An arginine stands out among the valines of a beta sheet at the binding site of this target, an Actinomycetes protein listed under the name of the sugar dTDP-3-amino-3,4,6-trideoxy-alpha-D-glucopyranose.

Target sequence: MPAKTGIYGAGDIYDTIYQGRGKDYRAEAATVTRHIRSRNPEAAALLDVGCGTGGHLRHFADDFDRVEGVDLAEGMLAVCRREYPDIPVAVGDMRALRTGRRYDAIVSLFSAVGNLTGTDELDATLRSFADHLEVGGVVVVEPWWFPENFTADHVGAAVVTVGDRTVARVSHTVRDSDTASRMEVHYIVAEPAQGAEHFTDTHVMSLYGREQYEAAFVRAGLTVEYVPGEFDGNGLFIGVKGGDL

Starting binder, a three-helix minibinder of 75 residues: SELEEELEEVMEEMANISGMSPEEAEALSIQLFALIADIQKEAEDDDEDPEEKEEVIEVARDFLSMFDFFLDKMQ

The two are predicted to dock like this:
Amino acid sequence: MPAKTGIYGAGDIYDTIYQGRGKDYRAEAATVTRHIRSRNPEAAALLDVGCGTGGHLRHFADDFDRVEGVDLAEGMLAVCRREYPDIPVAVGDMRALRTGRRYDAIVSLFSAVGNLTGTDELDATLRSFADHLEVGGVVVVEPWWFPENFTADHVGAAVVTVGDRTVARVSHTVRDSDTASRMEVHYIVAEPAQGAEHFTDTHVMSLYGREQYEAAFVRAGLTVEYVPGEFDGNGLFIGVKGGDL
Amino acid sequence: SELEEELEEVMEEMANISGMSPEEAEALSIQLFALIADIQKEAEDDDEDPEEKEEVIEVARDFLSMFDFFLDKMQ
């Protein structure tokens, strides 16, 4: 089967990288589907929040009558649209979803919620999810690390010459505070005639505690259950909207 | 274009990361970074299809950022 030309094949390549390192999008989607169906057997419509290039979403499409995705990263969505043109995706902010629809399930996987800052944003996000659920609808959230489980001691460094250009890359992740981890990737680029320039890409991920996740579900009017041991250690938070409690 | 073909080749090489050391994966991140910079420079010099070039740059930048994050998460 011919690969997509150029950058538009990025989704397949990214999925291959993850699968080669032990991530199984199909198995993860099946696990999430089982948790949804055990609590809402009739679930038909699913929204994937933080869907990226559609790694999980493509498999949810086999299990649900209607699947949709949102993400803030327009580049990832461009890939998703080209790979899976029959699956609607749009730019969306988990803190204030505006899909205009309600769903039987909302999922946010791959620790996407770790990109939120402070408990106010986590609360807003869970309220936003609850507002877009039908009664009896299910929320599934894969958390980032809890503070007590986070260890950061990695420093990476590499130098490569590409043409006349030398690029140094240094990466590290630190515990930025009691409540945050910070990954920095530094690039230094030098050319003979132009000297050196510095670029930094920074990822700040909030280290919410288990109790903070649970409180956000409850404040949003959702039940909550934490299922440890799923997804290689971070587990899943699962909640149900409304009338069941 | 030639730069876009090189981009595809680097990204396909990144797909063979299974069994690579972290240092090898970081070197591929560098190669992709450099190609993005070259495509961006080409787009500044060539205005024939700025919307397509902007999309290519945006996709590649997002891919690099997520790839770098993934390396940290999986280590």

That arginine, the target's R169, begins in salt bridges with the binder's E26 and D68. All structures and outcomes here come from computation, not measurement. Each mutant is compared with its parent, the best design so far.

## Positions 58 and 72

Problem: What do E58→R and D72→S, both in helix 3, do?

Solution: They are predicted to destabilize the complex greatly, and the parent stays. Arginine could relieve repulsion between E58 and the target's E74, but serine may not replace D72, which hydrogen-bonds to target T173 and rests against M183. The mutant cannot be placed reliably, so the cause is uncertain.

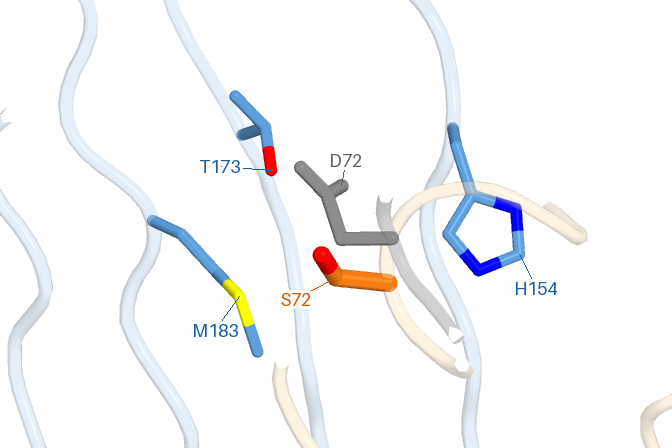
D72→S overlaid on the parent's pose near H154, T173 and M183, with the old side chain gray, the new one orange and target residues blue. In every panel, a dashed line is a polar contact in that particular model; the text goes by what most predictions agree on, which may be fewer bonds.

## Positions 17 and 62

Problem: How does I17→Y, in the first loop, fare with D62→L in helix 3?

Solution: Strong destabilization is predicted, and both are dropped. In the parent, binder I17 touches target I17 and R21, while D62 hydrogen-bonds to the backbone of target G75. Leucine cannot make that bond, a plausible cost, though no dependable structure emerges to check.

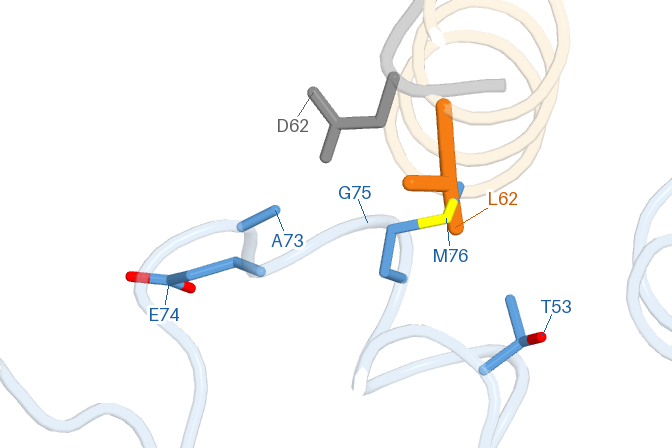
D62→L overlaid on the parent's pose beside target E74, G75 and M76.

## Positions 37 and 70

Problem: What follows from A37→Q in helix 2 and F70→M in helix 3?

Solution: This mutant is predicted to stabilize the complex and becomes the parent. Position 70 trades target I17, Y18 and R21 for F110, which flexible methionine may reach more easily. Q37 only grazes the target, while binder K41 gains a salt bridge to target E191 but also nears the positive R165. Neither substitution can be credited alone.

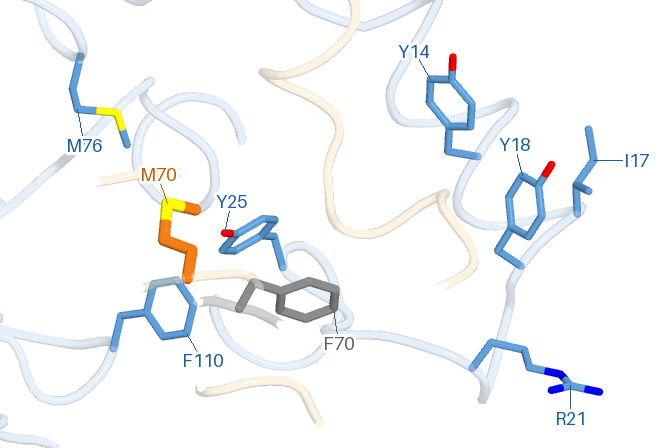
F70→M among target I17, Y18, R21 and F110.

## Positions 62 and 65

Problem: What if helix 3 carries D62→Q and S65→D?

Solution: The pair is predicted to destabilize the complex severely and is discarded. No trustworthy pose results. In the parent, D62 bonds to the target's G75 backbone, and S65 to target D201 and H203. Glutamine removes the charge at 62, and aspartate at 65 probably repels D201.

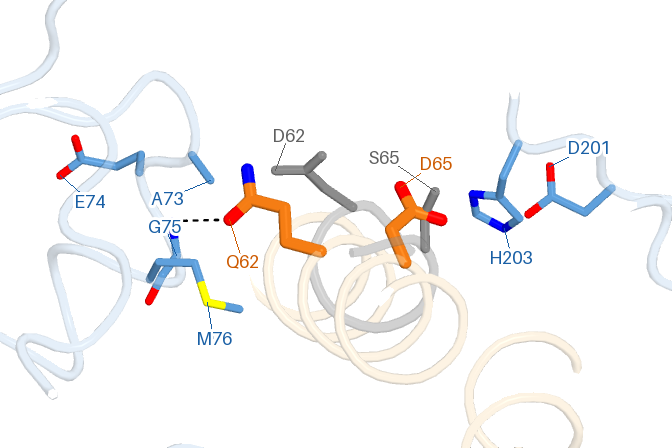
D62→Q and S65→D with target G75, M76, D201 and H203.

## Positions 19 and 62

Problem: What comes of G19→Y in the first loop with D62→I?

Solution: A large destabilization is predicted, so the parent stands. G19 only brushes target Y14 and Y18, but the loop may need its flexibility. Isoleucine also cannot keep D62's bond to target G75. Without a reliable pose, both explanations are inferences.

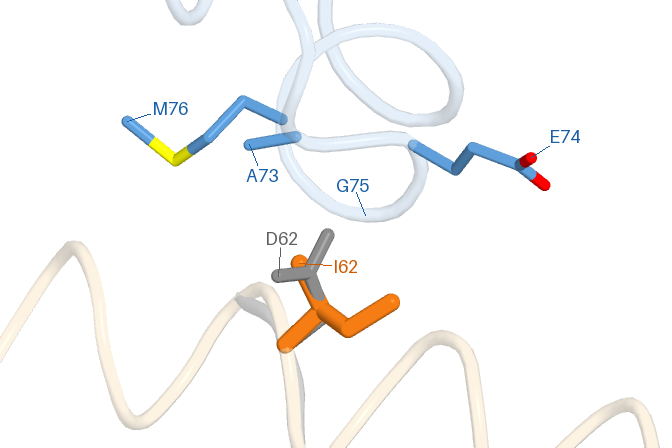
D62→I overlaid on the parent's pose near target A73, E74, G75 and M76.

## Positions 18 and 34

Problem: How do S18→E in the first loop and A34→W in helix 2 perform?

Solution: They are predicted to destabilize the complex and are not kept. E18 retains serine's contact with target Y25 but approaches the negative D24. W34 spreads over target V160, V162, R165 and V167, losing alanine's backbone hydrogen bond to R165. The binder shifts, perhaps to accommodate the bulky ring.

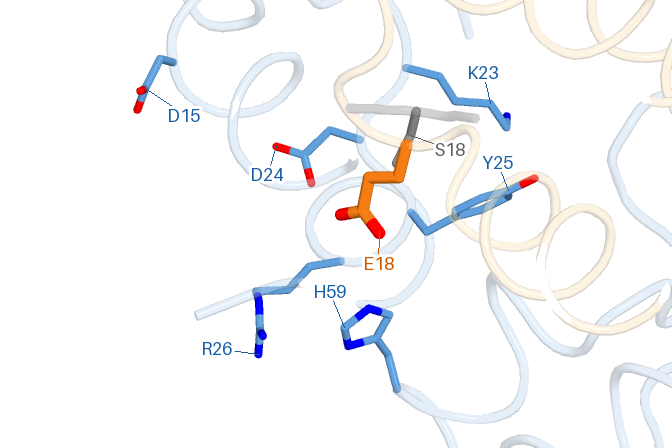
S18→E beside target K23, D24 and Y25.

## Positions 8, 18 and 31

Problem: What happens when S18→E comes with E8→F in helix 1 and Q31→L in helix 2?

Solution: The prediction is a more stable complex, and all three carry forward. F8 lies against target R82, replacing a salt bridge. As the binder shifts, E18 adds contact with target K23 and a hydrogen bond to the Y25 backbone, despite nearby D24. Position 31 makes no lasting contact either way. Since S18→E also appears in the previous mutant, its companions probably make the difference.

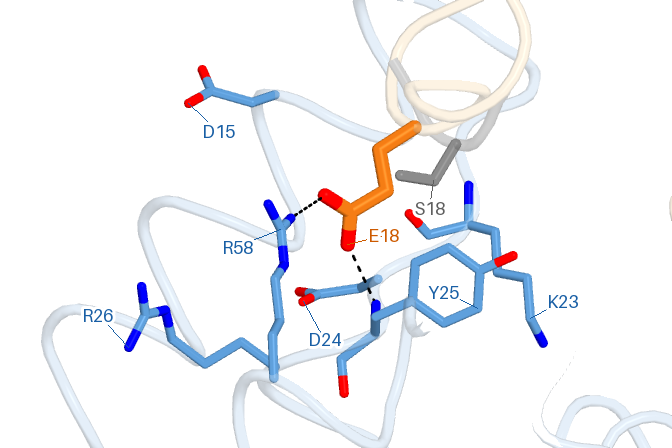
S18→E with target K23, D24, Y25 and R58.

## Positions 16, 26 and 63

Problem: What is the effect of N16→L in the first loop, E26→Q in helix 2 and F63→W in helix 3?

Solution: Together they are predicted to destabilize the complex sharply, and none is kept. Neutral Q26 bonds to the target's A157 backbone but loses the R169 salt bridge. W63 keeps target T53 and V79 while losing G75 and M76, and position 16 remains peripheral. The lost charge pair and a poorer ring fit may both contribute.

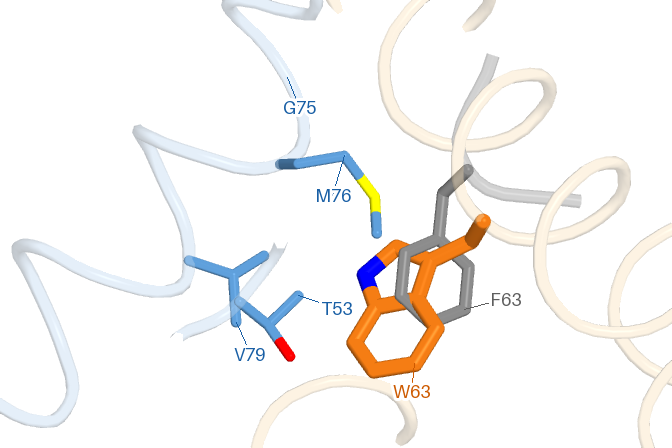
F63→W among target T53, G75, M76 and V79.

## Positions 28 and 59

Problem: What do L28→M in helix 2 and V59→I in helix 3 bring?

Solution: They are predicted to stabilize the complex, giving a new parent. Position 28 has no persistent target contact before or after, and I59 only skims target G75 and A78, where valine sat against G75. The contacts do not explain the gain.

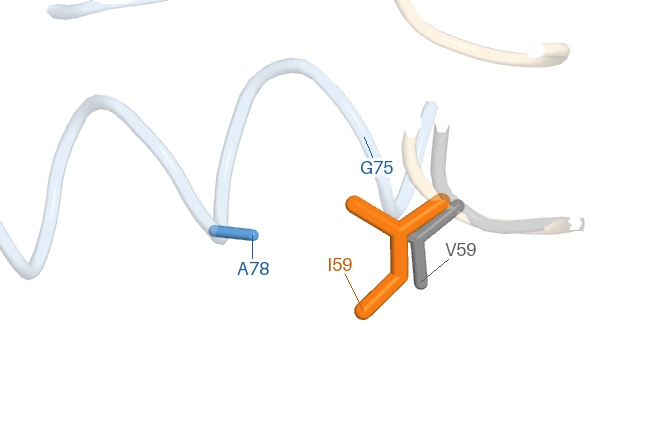
V59→I near target G75 and A78.

## Positions 3, 12 and 33

Problem: How do L3→I and E12→P in helix 1 combine with F33→L in helix 2?

Solution: The complex is predicted to be far less stable, and the parent stays. I3 reaches target I7, but P12 gives up the salt bridge to target R82 and may distort its helix. The smaller L33 keeps target Y187 and F199 but loses V189. The binder moves, and its E18 leaves target Y25.

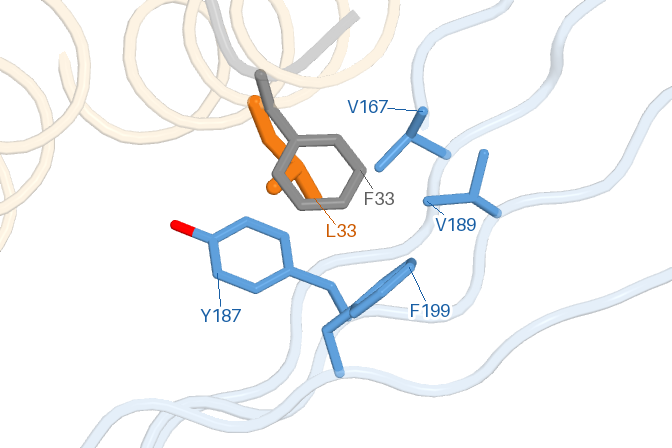
F33→L with target V167, Y187, V189 and F199.

## Positions 8 and 12

Problem: What if helix 1 takes F8→K and E12→S?

Solution: This mutant is predicted to destabilize the complex greatly and is set aside. S12 hydrogen-bonds to target E83, removing a like-charge pairing, but target R82 loses its aromatic partner and its salt bridge, and the binder shifts. Lysine probably suits that positive neighbor poorly.

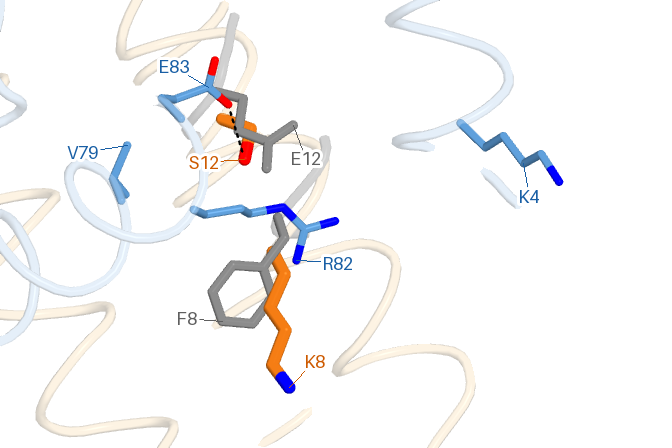
F8→K and E12→S near target V79, R82 and E83.

## Positions 23 and 29

Problem: What results from E23→D and S29→V in helix 2?

Solution: Severe destabilization is predicted, and neither is retained. E23 has no regular target partner, whereas S29 sits against target R169. Branched valine may crowd that arginine, and both new residues are relatively poor helix formers, but the mutant's placement is too uncertain to tell.

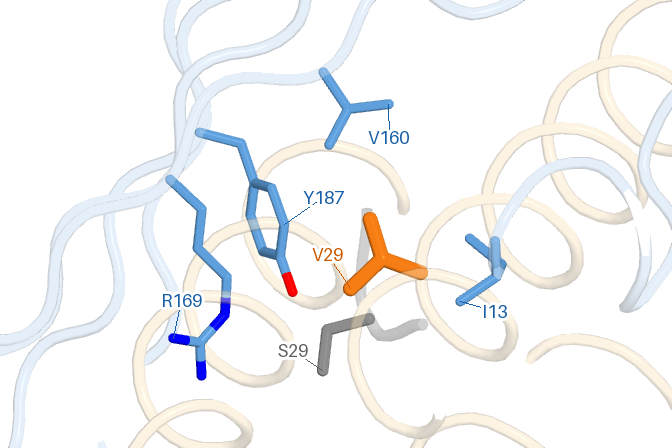
S29→V overlaid on the parent's pose near target V160, R169 and Y187.

## Positions 18 and 26

Problem: How does the binder respond to E18→M in the first loop and E26→M in helix 2?

Solution: The methionines are predicted to destabilize the complex strongly and are dropped. In a shifted pose, M18 touches target K23, Y25 and F110 but loses the hydrogen bonds to the R21 and Y25 backbones. M26 lies along target G156 to A158 without the R169 salt bridge. Nonpolar contact apparently cannot replace these polar links.

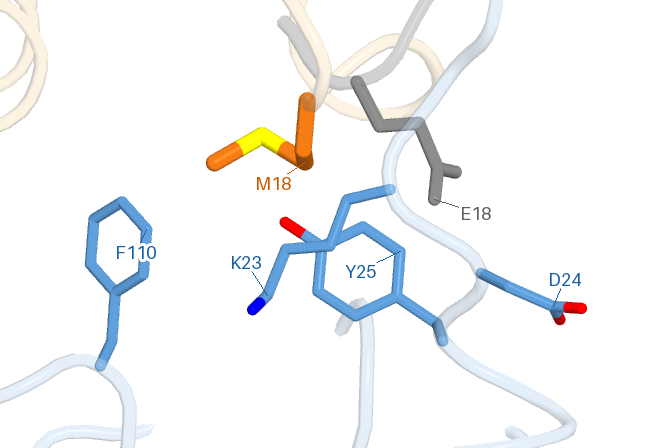
E18→M beside target K23, D24, Y25 and F110.

## Positions 35 and 62

Problem: What does L35→Y in helix 2 do alongside D62→I?

Solution: A much less stable complex is predicted, leaving the parent in place. L35 makes no lasting target contact, while D62 now bonds to the backbone of target E74 and G75. The mutant has no credible pose. Aspartate suits the exposed amides at the start of a target helix, which may explain why leucine, glutamine and isoleucine all fare badly, although none is tested alone.

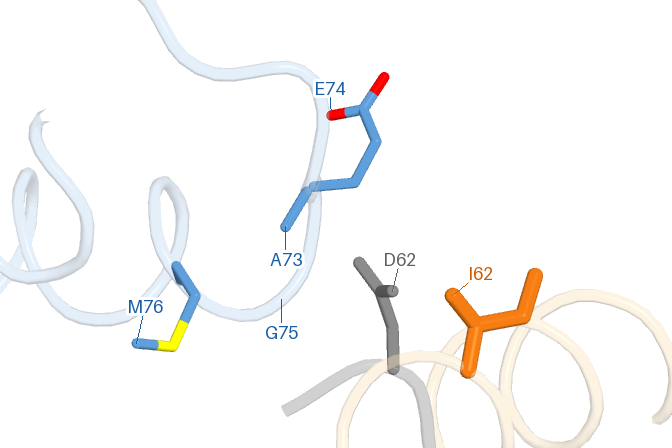
D62→I overlaid on the parent's pose beside target A73, E74, G75 and M76.

## Positions 27 and 69

Problem: What comes of A27→E in helix 2 and F69→I in helix 3?

Solution: The pair is predicted to stabilize the complex and is adopted. E27 rests on target V160, which alanine hardly reaches. I69 keeps target H203 and exchanges M205 for M183. Binder E26 gains packing against target R169, and binder K73 moves its hydrogen bond from target S111 to the F110 backbone. A closer fit at either site may be responsible.

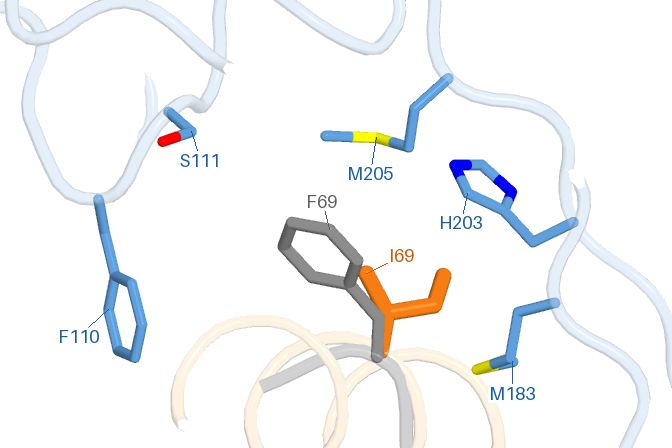
F69→I among target F110, M183, H203 and M205.

## Positions 8, 38 and 73

Problem: What happens with F8→L, D38→E and K73→P, one in each helix?

Solution: They are predicted to destabilize the complex greatly, and the parent is retained. In the parent, F8 meets target R82, D38 pairs with target R165, and K73 lies against target F110, S111, W144 and M205. Proline lacks lysine's reach and may break helix 3, but the mutant has no reliable pose, and any of the three could contribute.

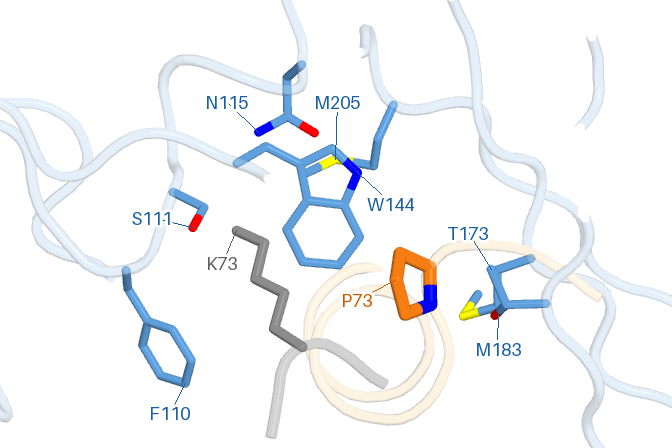
K73→P overlaid on the parent's pose near target F110, S111, W144 and M205.

## What the target favors

The best design carries E8→F, S18→E, A27→E, L28→M, Q31→L, A37→Q, V59→I, F69→I and F70→M. It is predicted to form a far more stable complex than the starting binder, with a confidently modelled interface.

Final sequence: SELEEELFEVMEEMANIEGMSPEEAEEMSILLFALIQDIQKEAEDDDEDPEEKEEVIEIARDFLSMFDIMLDKMQ

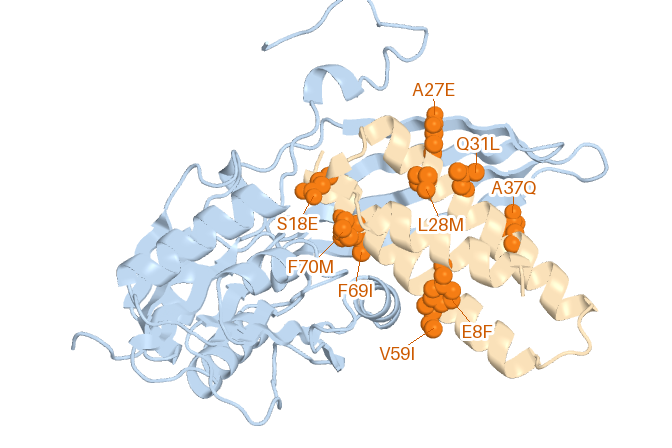
The final complex, with the target pale blue, the binder pale orange and side chains that differ from the start as orange spheres.

Because substitutions come in groups, preferences at single positions are inferred. The predictions favor acidic binder residues at the polar anchors: D62 at the backbone of target E74 and G75, E26 and D68 at target R169, E12 at target R82, D38 at target R165, and E18 at the target's Y25 backbone. They also favor keeping short hydrogen-bonding side chains, S65 facing target D201 and D72 facing target T173.

Around these anchors, the favored binder sets aromatic F8 against target R82, F33 against target Y187, V189 and F199, and F63 against target G75, M76 and V79. Its aliphatic I30 and I69 cover the target's sheet, while the long, flexible M70 and K73 reach target F110.

The predictions argue against neutralizing binder positions 26 or 62, putting a negative charge at 65 or a positive one at 8, enlarging 29, 34 or 63, and placing proline in the contacting helices.